The target is a DUF559 domain-containing protein from Bacteroidota.

Target sequence: MKKDSLKRDMFYGASMGTIRTASILRKNATLAENILWKKLRDRKLFKVKFRRQHPVGLFIVDFYCHEIKLVIEIDGGIHNSKESKEYDSARQHFIESLGLTVIRFSNHEVIFEMSSVLCSIHHYISK

Starting binder sequence: NPELERLLQARATLKEQMGIILRFIRELENSPDAKSPKTLRRIKAYQRFYKAESKQYRFVLQDIKEARARIAAQ

Co-folded model of the target and the binder:
């Protein structure tokens, strides 16, 4: 019915600009993002709905499940500056303050250790 | 009106989030290590978040004003 208004309840105040940026990012997914998305889409995994490149306030997260308030991030690389590390830590802390759980996997884990990744995700779904 | 209701929800959510960010900044500024380089970098990150949220908050206020004007013109 009113899909746009229902979806905006789960965007945590995201701007229209952020929502448009998320749509663009969905078209440019990395290999690891595509591989994990194929496992999560269409309620294939554990009968819950995941969304990719989902707006959460001022941020866009890699995967989001509203039913269990779970954010999944694929850590695409090492950003070694102290400012970058503190920014990422502050970002995760803020997302968690919204009542969301954040779990993170490396590109290597997603590409080469998918069974372990899915087991970890299942753990959070079954809590 | 679904558009106005969505905007009012967004306004409330942004106001709550801005308050949370200010609390995080205040806690760091009052901590024993408030002047350490690590803490200053964390405060700077939250200040950037606050600036972005307050900008979005002002846009939502304008959108509410415009939505109410459209409803009144009907």
């Amino acid at each position: 019915m009113k899909k746009d208004s229902l979806k905006r309840d789960m965007f945590y105040g995201a701007s229209m600009g952020t929502i448009r940026t998320a749509s663009i990012l969905r078209k440019n997914a990395t290999l690891a993002e595509n591989i994990l998305w194929k496992k999560l889409r269409d309620r294939k995994l554990f009968k819950v709905k995941f969304r990719r490149q989902h707006p959460v306030g001022l941020f866009i997260v890699d995967f989001y499940c509203h039913e269990i308030k779970l954010v999944i991030e694929i850590d695409g690389g090492i950003h070694n500056s102290k400012e970058s590390k503190e920014y990422d830590s502050a970002r995760q802390h803020f997302i968690e303050s919204l009542g969301l759980t954040v779990i993170r996997f490396s590109n290597h884990e997603v590409i080469f250790e998918m069974s372990s990744v899915l087991c970890s995700i299942h753990h959070y779904i079954s809590k | 009106n679904p558009e106005l209701e969505r905007l009012l929800q967004a306004r409330a959510t942004l106001k709550e989030q801005m308050g949370i960010i200010l609390r995080f900044i205040r806690e760091l500024e009052n901590s024993p290590d408030a002047k350490s380089p690590k803490t200053l970098r964390r405060i700077k990150a939250y200040q950037r978040f606050y600036k972005a949220e307050s900008k979005q908050y002002r846009f939502v206020l304008q959108d509410i004003k415009e939505a109410r004007a459209r409803i009144a013109a009907q």

All structures and outcomes come from comparing computed models, and none is measured.

## Variant 1: I21T+Q56N

The starting binder is the first incumbent. Its I21, in helix 1, rests on target F94, and its Q56, in helix 2, on target S15. The variant seems, by prediction, to bind far less strongly. No reliable pose emerges. Lost hydrophobic contact with F94 is plausible, but the two changes cannot be separated.

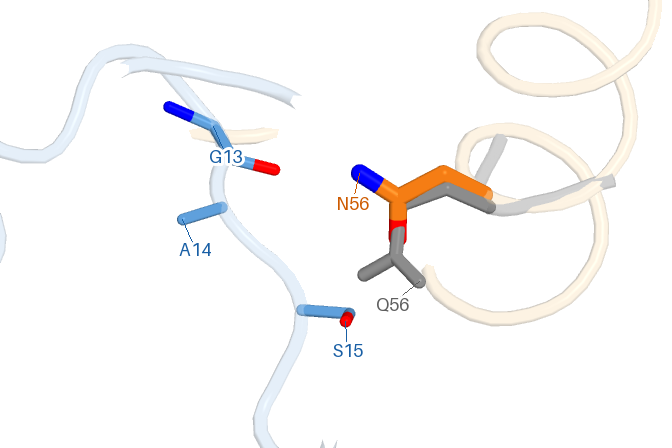
Q56N overlaid on the incumbent's pose near target S15, with the old side chain gray, the new one orange and target residues blue. Only one of the repeated predictions is pictured each time, with dashes for its possible hydrogen bonds; only those that persist from model to model count as bonds in the text.

## Variant 2: F49Q

Binder F49, in helix 2, lies among target L58, F59, Y87, A90 and R91. Predicted binding after F49Q is much weaker. The binder has no dependable placement, probably because a polar amide cannot replace an aromatic ring in this largely hydrophobic pocket.

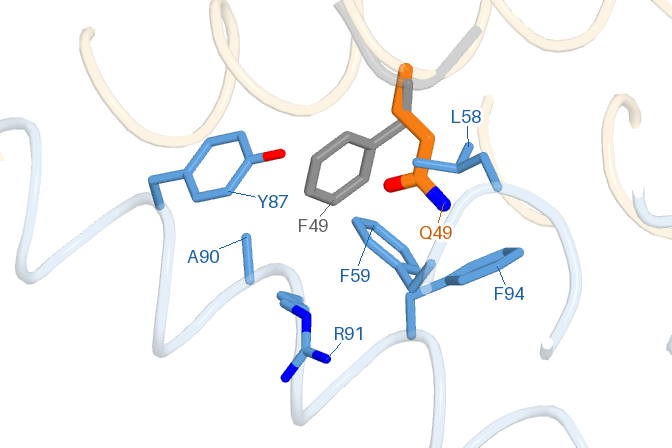
F49Q overlaid on the incumbent's pose among target L58, F59 and Y87.

## Variant 3: R42H+F49A

Binder R42, in helix 2, forms a salt bridge with target E86 and a hydrogen bond to S89, while binder F49 fills the pocket. With both changes in place, modelled engagement is far worse than the incumbent's. The pose is uncertain. An emptied pocket would agree with variant 2, though histidine may also contribute.

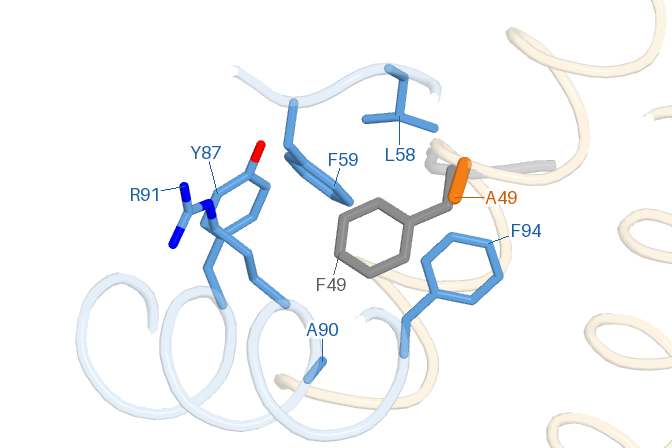
F49A overlaid on the incumbent's pose among target F59, Y87 and A90.

## Variant 4: E53Q+Q56E

In helix 2, binder E53 and Q56 touch target loop residues L58 and S15, respectively. The variant appears in the models to bind far more strongly than the incumbent. Q53 keeps the L58 contact, and E56 hydrogen-bonds to target T18 and to the side chain and backbone of S15. A carboxylate likely suits these donors, although neither change is isolated. Both are carried forward.

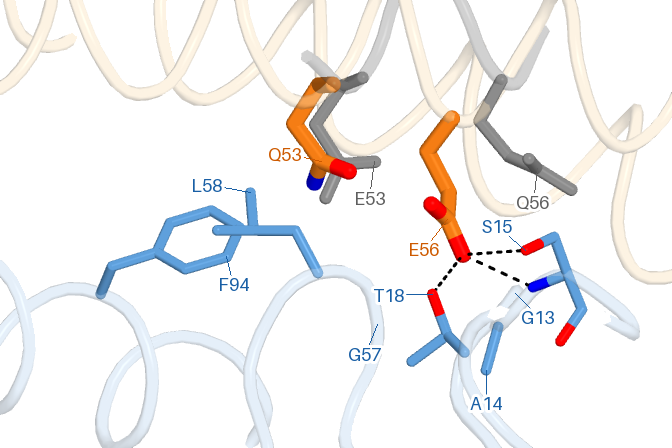
E53Q+Q56E beside target S15, T18 and L58.

## Variant 5: I21E+A45V

Binder I21 contacts target F94, and binder A45, in helix 2, sits against target Y87. Computed binding after these changes is much weaker. No trustworthy pose is found. A charge beside F94, crowding at Y87 or both could be responsible.

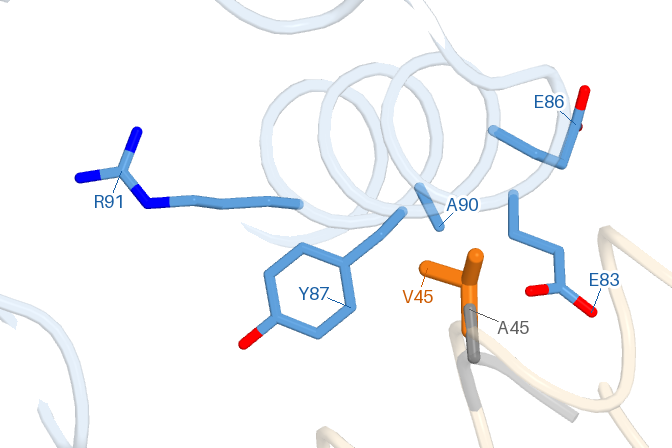
A45V overlaid on the incumbent's pose near target E86, Y87 and A90.

## Variant 6: F24M+R42L

Binder F24, in helix 1, covers target H93, F94 and S97, while binder R42 meets target E86, S89 and A90. With F24M+R42L in place, the target is predicted to be engaged far worse. The pose shifts: M24 only grazes its neighbours, L42 lies against H93, and binder R41 leaves target K82 and E83. Losses of both aromatic and polar contacts may matter.

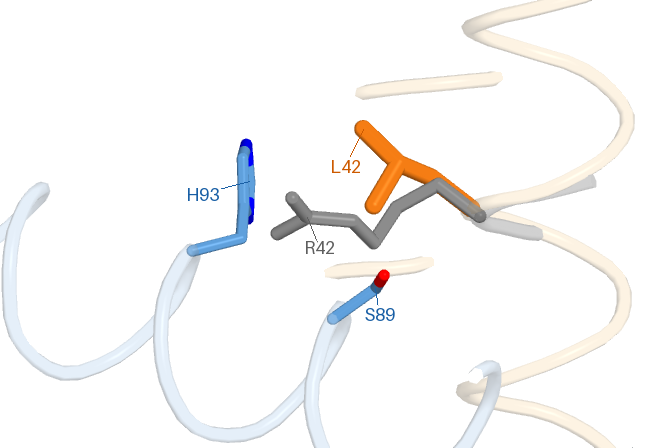
R42L near target S89 and H93, with the incumbent overlaid on the new pose.

## Variant 7: R42N

This change alone replaces the binder arginine bonded to target E86 and S89. The models suggest that the variant binds far less strongly than the incumbent. They give no reliable pose, so contacts cannot establish why.

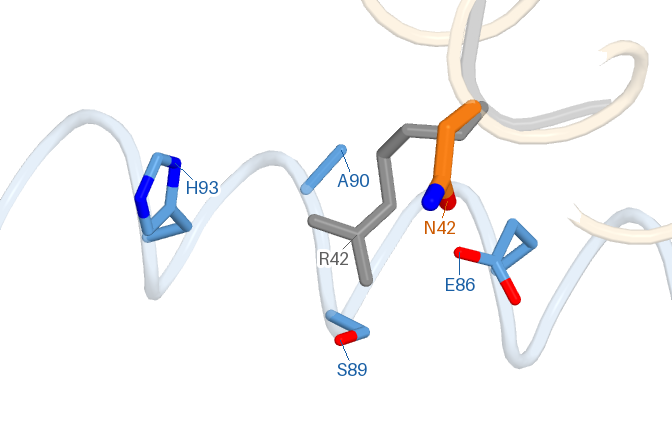
R42N overlaid on the incumbent's pose near target E86 and S89.

## Variant 8: Q53Y

Binder Q53 rests against target L58. Predicted binding after Q53Y is stronger. In a shifted pose, Y53 touches target L58 and F94 and hydrogen-bonds to the L58 backbone, while binder E56 also reaches L58. Tyrosine probably fits because it offers a ring to hydrophobic side chains and a hydroxyl to exposed backbone. The incumbent now carries Y53 and E56.

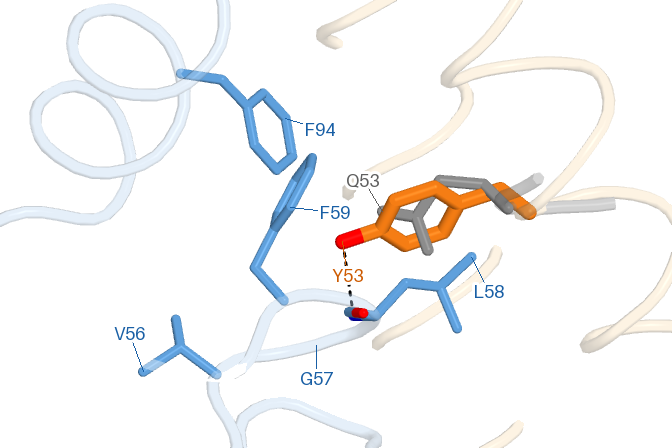
Q53Y beside target G57, L58 and F94.

## Variant 9: F59L

The binder's own F59, in helix 2, has no persistent target contact. With F59L in place, modelled engagement is about as good as the incumbent's. L59 brushes target S15, binder A10 meets target G13, and E56 gains a hydrogen bond to target T18, while Y53 loses its backbone bond. These differences may offset one another, and the change is not kept.

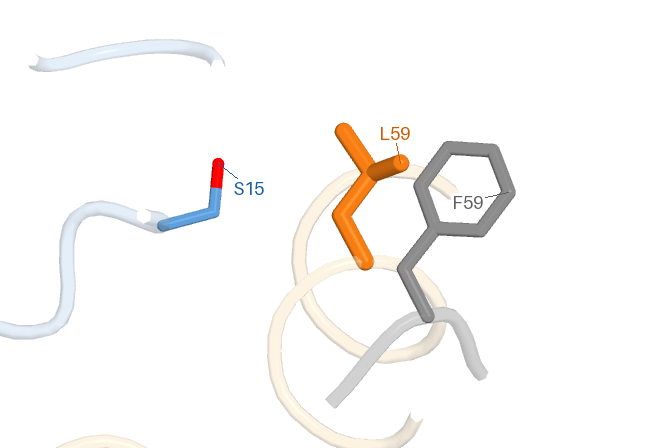
Binder F59L near target S15.

## Variant 10: I21M+F49N

Binder I21 leans on target F94, and binder F49 on target F59, Y87, A90 and R91. The variant is predicted to bind far less strongly than the incumbent. Its placement is unresolved. A polar residue in the pocket is again a likely cause, but M21 may share responsibility.

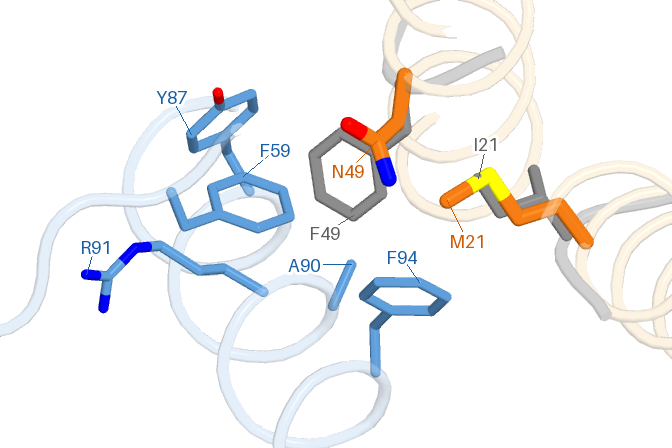
I21M+F49N overlaid on the incumbent's pose near target F59, Y87 and F94.

## Variant 11: E29R+E56M

Binder E29, in helix 1, makes no lasting contact, whereas binder E56 hydrogen-bonds to target S15 and touches L58. Computed binding after E29R+E56M is much weaker. R29 stays uninvolved and M56 retains only L58. The pose shifts, and binder R42 loses its packing against target E86, S89 and A90. Losing the S15 bond may unsettle the helix, though this pair alone cannot show it.

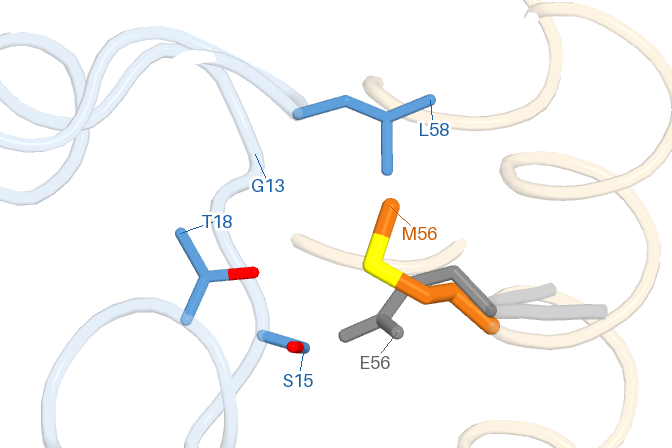
E56M near target S15, T18 and L58.

## Variant 12: E29R

Binder E29, outside the interface, now changes alone. With E29R in place, the target is predicted to be engaged about as well as by the incumbent. R29 finds no steady partner and is not kept. The loss in variant 11 therefore probably stems from E56M or the combination.

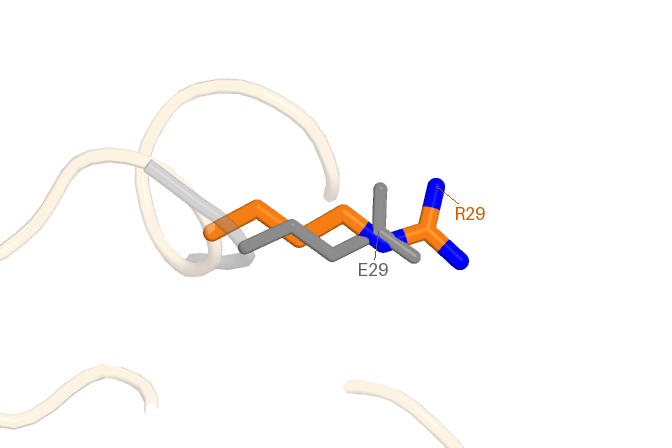
E29R, with no target residue near enough to draw.

## Variant 13: R42K

Binder R42 bonds to target E86 and S89 and touches A90. The variant seems in the models to bind about as strongly as the incumbent. K42 only packs against E86. Binder R41 leaves target K82 and E83 and forms a salt bridge with E86, and binder R48 forms one with E83. These arginines may compensate, and the incumbent stands.

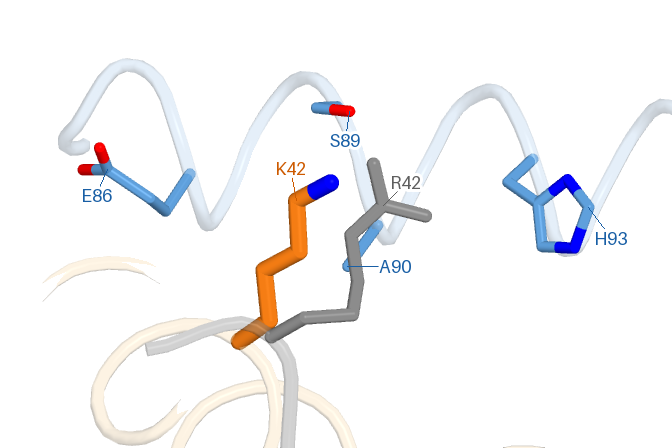
R42K near target E86, S89 and A90.

## Variant 14: E56M+F59L

Binder E56 bonds to target S15 and touches L58, while binder F59 has no regular partner. Predicted binding after these changes is weaker. M56 touches both residues without the hydrogen bond, L59 stays free, and binder A52 gains contact with L58. Since F59L alone is about neutral, the lost polar contact is the likelier cause.

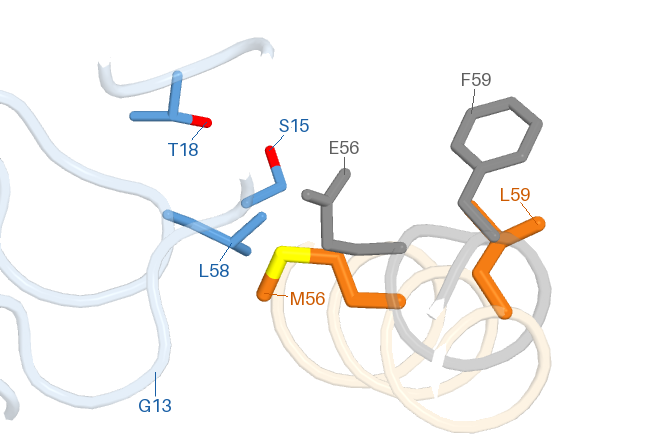
E56M+F59L with target S15, T18 and L58.

## Variant 15: R42T

Threonine replaces the binder arginine that spans target E86, S89 and A90. With R42T in place, computed engagement roughly matches the incumbent's. T42 only skims E86 and A90, but binder R41 and R48 again form salt bridges with target E86 and E83, respectively. The bonds of R42 thus appear replaceable. The change is not kept.

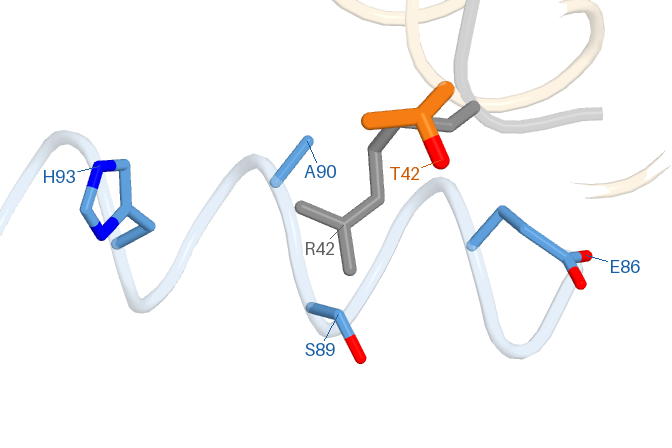
R42T near target E86 and A90.

## Variant 16: A45E

Binder A45 presents its methyl group to target Y87. The variant is expected to bind far less strongly than the incumbent. No credible pose results. Glutamate is probably too large for this spot, and nearby target E83 and E86 may repel it.

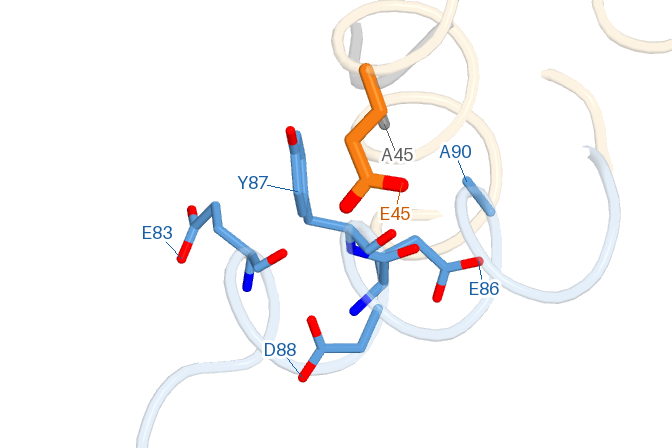
A45E overlaid on the incumbent's pose near target E83, E86 and Y87.

## Variant 17: F24W+A52Y

Binder F24 lies on target H93, F94 and S97, and binder A52, in helix 2, scarcely reaches target L58. Modelled binding after these changes is weaker. W24 keeps the same partners, and Y52 touches L58 and hydrogen-bonds to target T18. The pose shifts, bringing binder F49 onto L58 and F94, but binder Q17 loses target F94 and L98, and binder I20 loses F94. Added bulk at either site may displace helix 1.

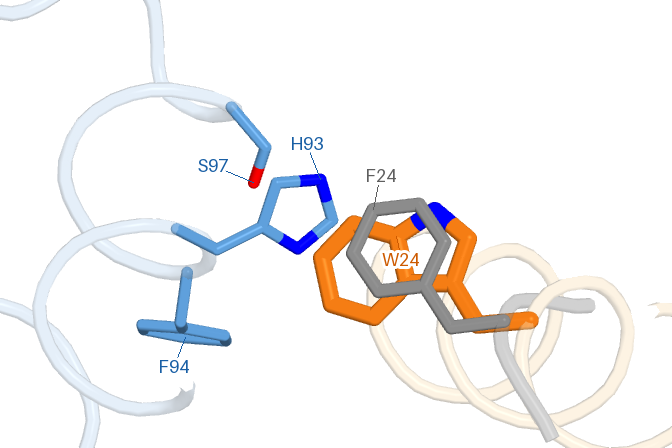
F24W against target H93, F94 and S97.

## Variant 18: R42N

Binder R42, bonded to target E86 and S89, becomes asparagine again, now with Y53 present. With R42N in place, predicted engagement is far worse than the incumbent's. No reliable pose emerges. Because lysine and threonine are tolerated, the lost arginine bonds do not explain this. Asparagine's low helix propensity might contribute, although threonine is also a modest helix former.

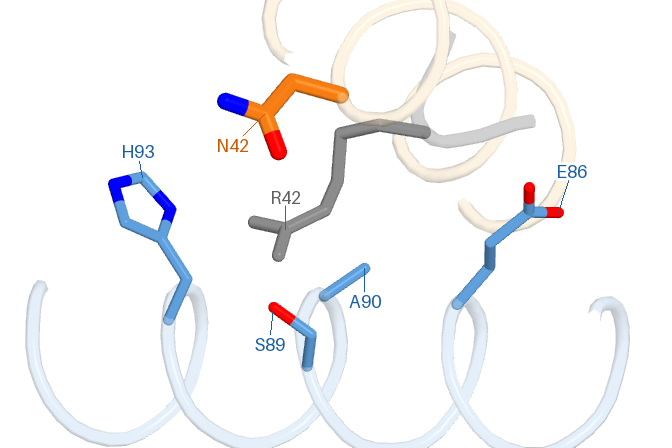
R42N overlaid on the incumbent's pose near target E86, S89 and A90.

## Best design and interface preferences

The best design is variant 8, which differs from the start by E53Y+Q56E. It is predicted to bind far more strongly than the start, through a confidently modelled interface.

Final binder sequence: NPELERLLQARATLKEQMGIILRFIRELENSPDAKSPKTLRRIKAYQRFYKAYSKEYRFVLQDIKEARARIAAQ

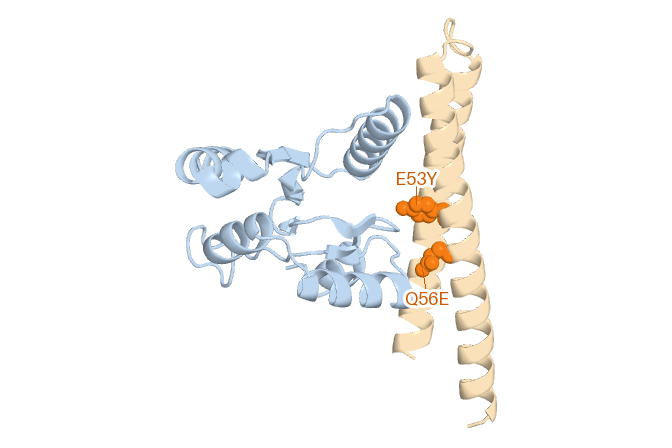
The final complex, with the target pale blue, the binder pale orange and the E53Y+Q56E side chains as orange spheres.

The predictions favor a hydrophobic centre with polar edges. Binder F49 fills the pocket at target F59, Y87, A90 and R91, with a small A45 against Y87. Binder I20, I21 and F24 cover target F94, although none is tested alone. Along the target's loops, the models prefer tyrosine at binder position 53, linking L58 and F94, and glutamate at 56, hydrogen-bonding to S15.

Basic binder residues face target E83 and E86, and position 42 accepts arginine, lysine or threonine. Binder positions 29 and 59 tolerate the single changes tried. The predictions disfavor asparagine at 42, glutamate at 45 and glutamine at 49. On the weaker evidence of paired changes, they also disfavor other small or polar residues at 49, polar residues at 21, methionine at 56, and enlarging 24 and 52 together.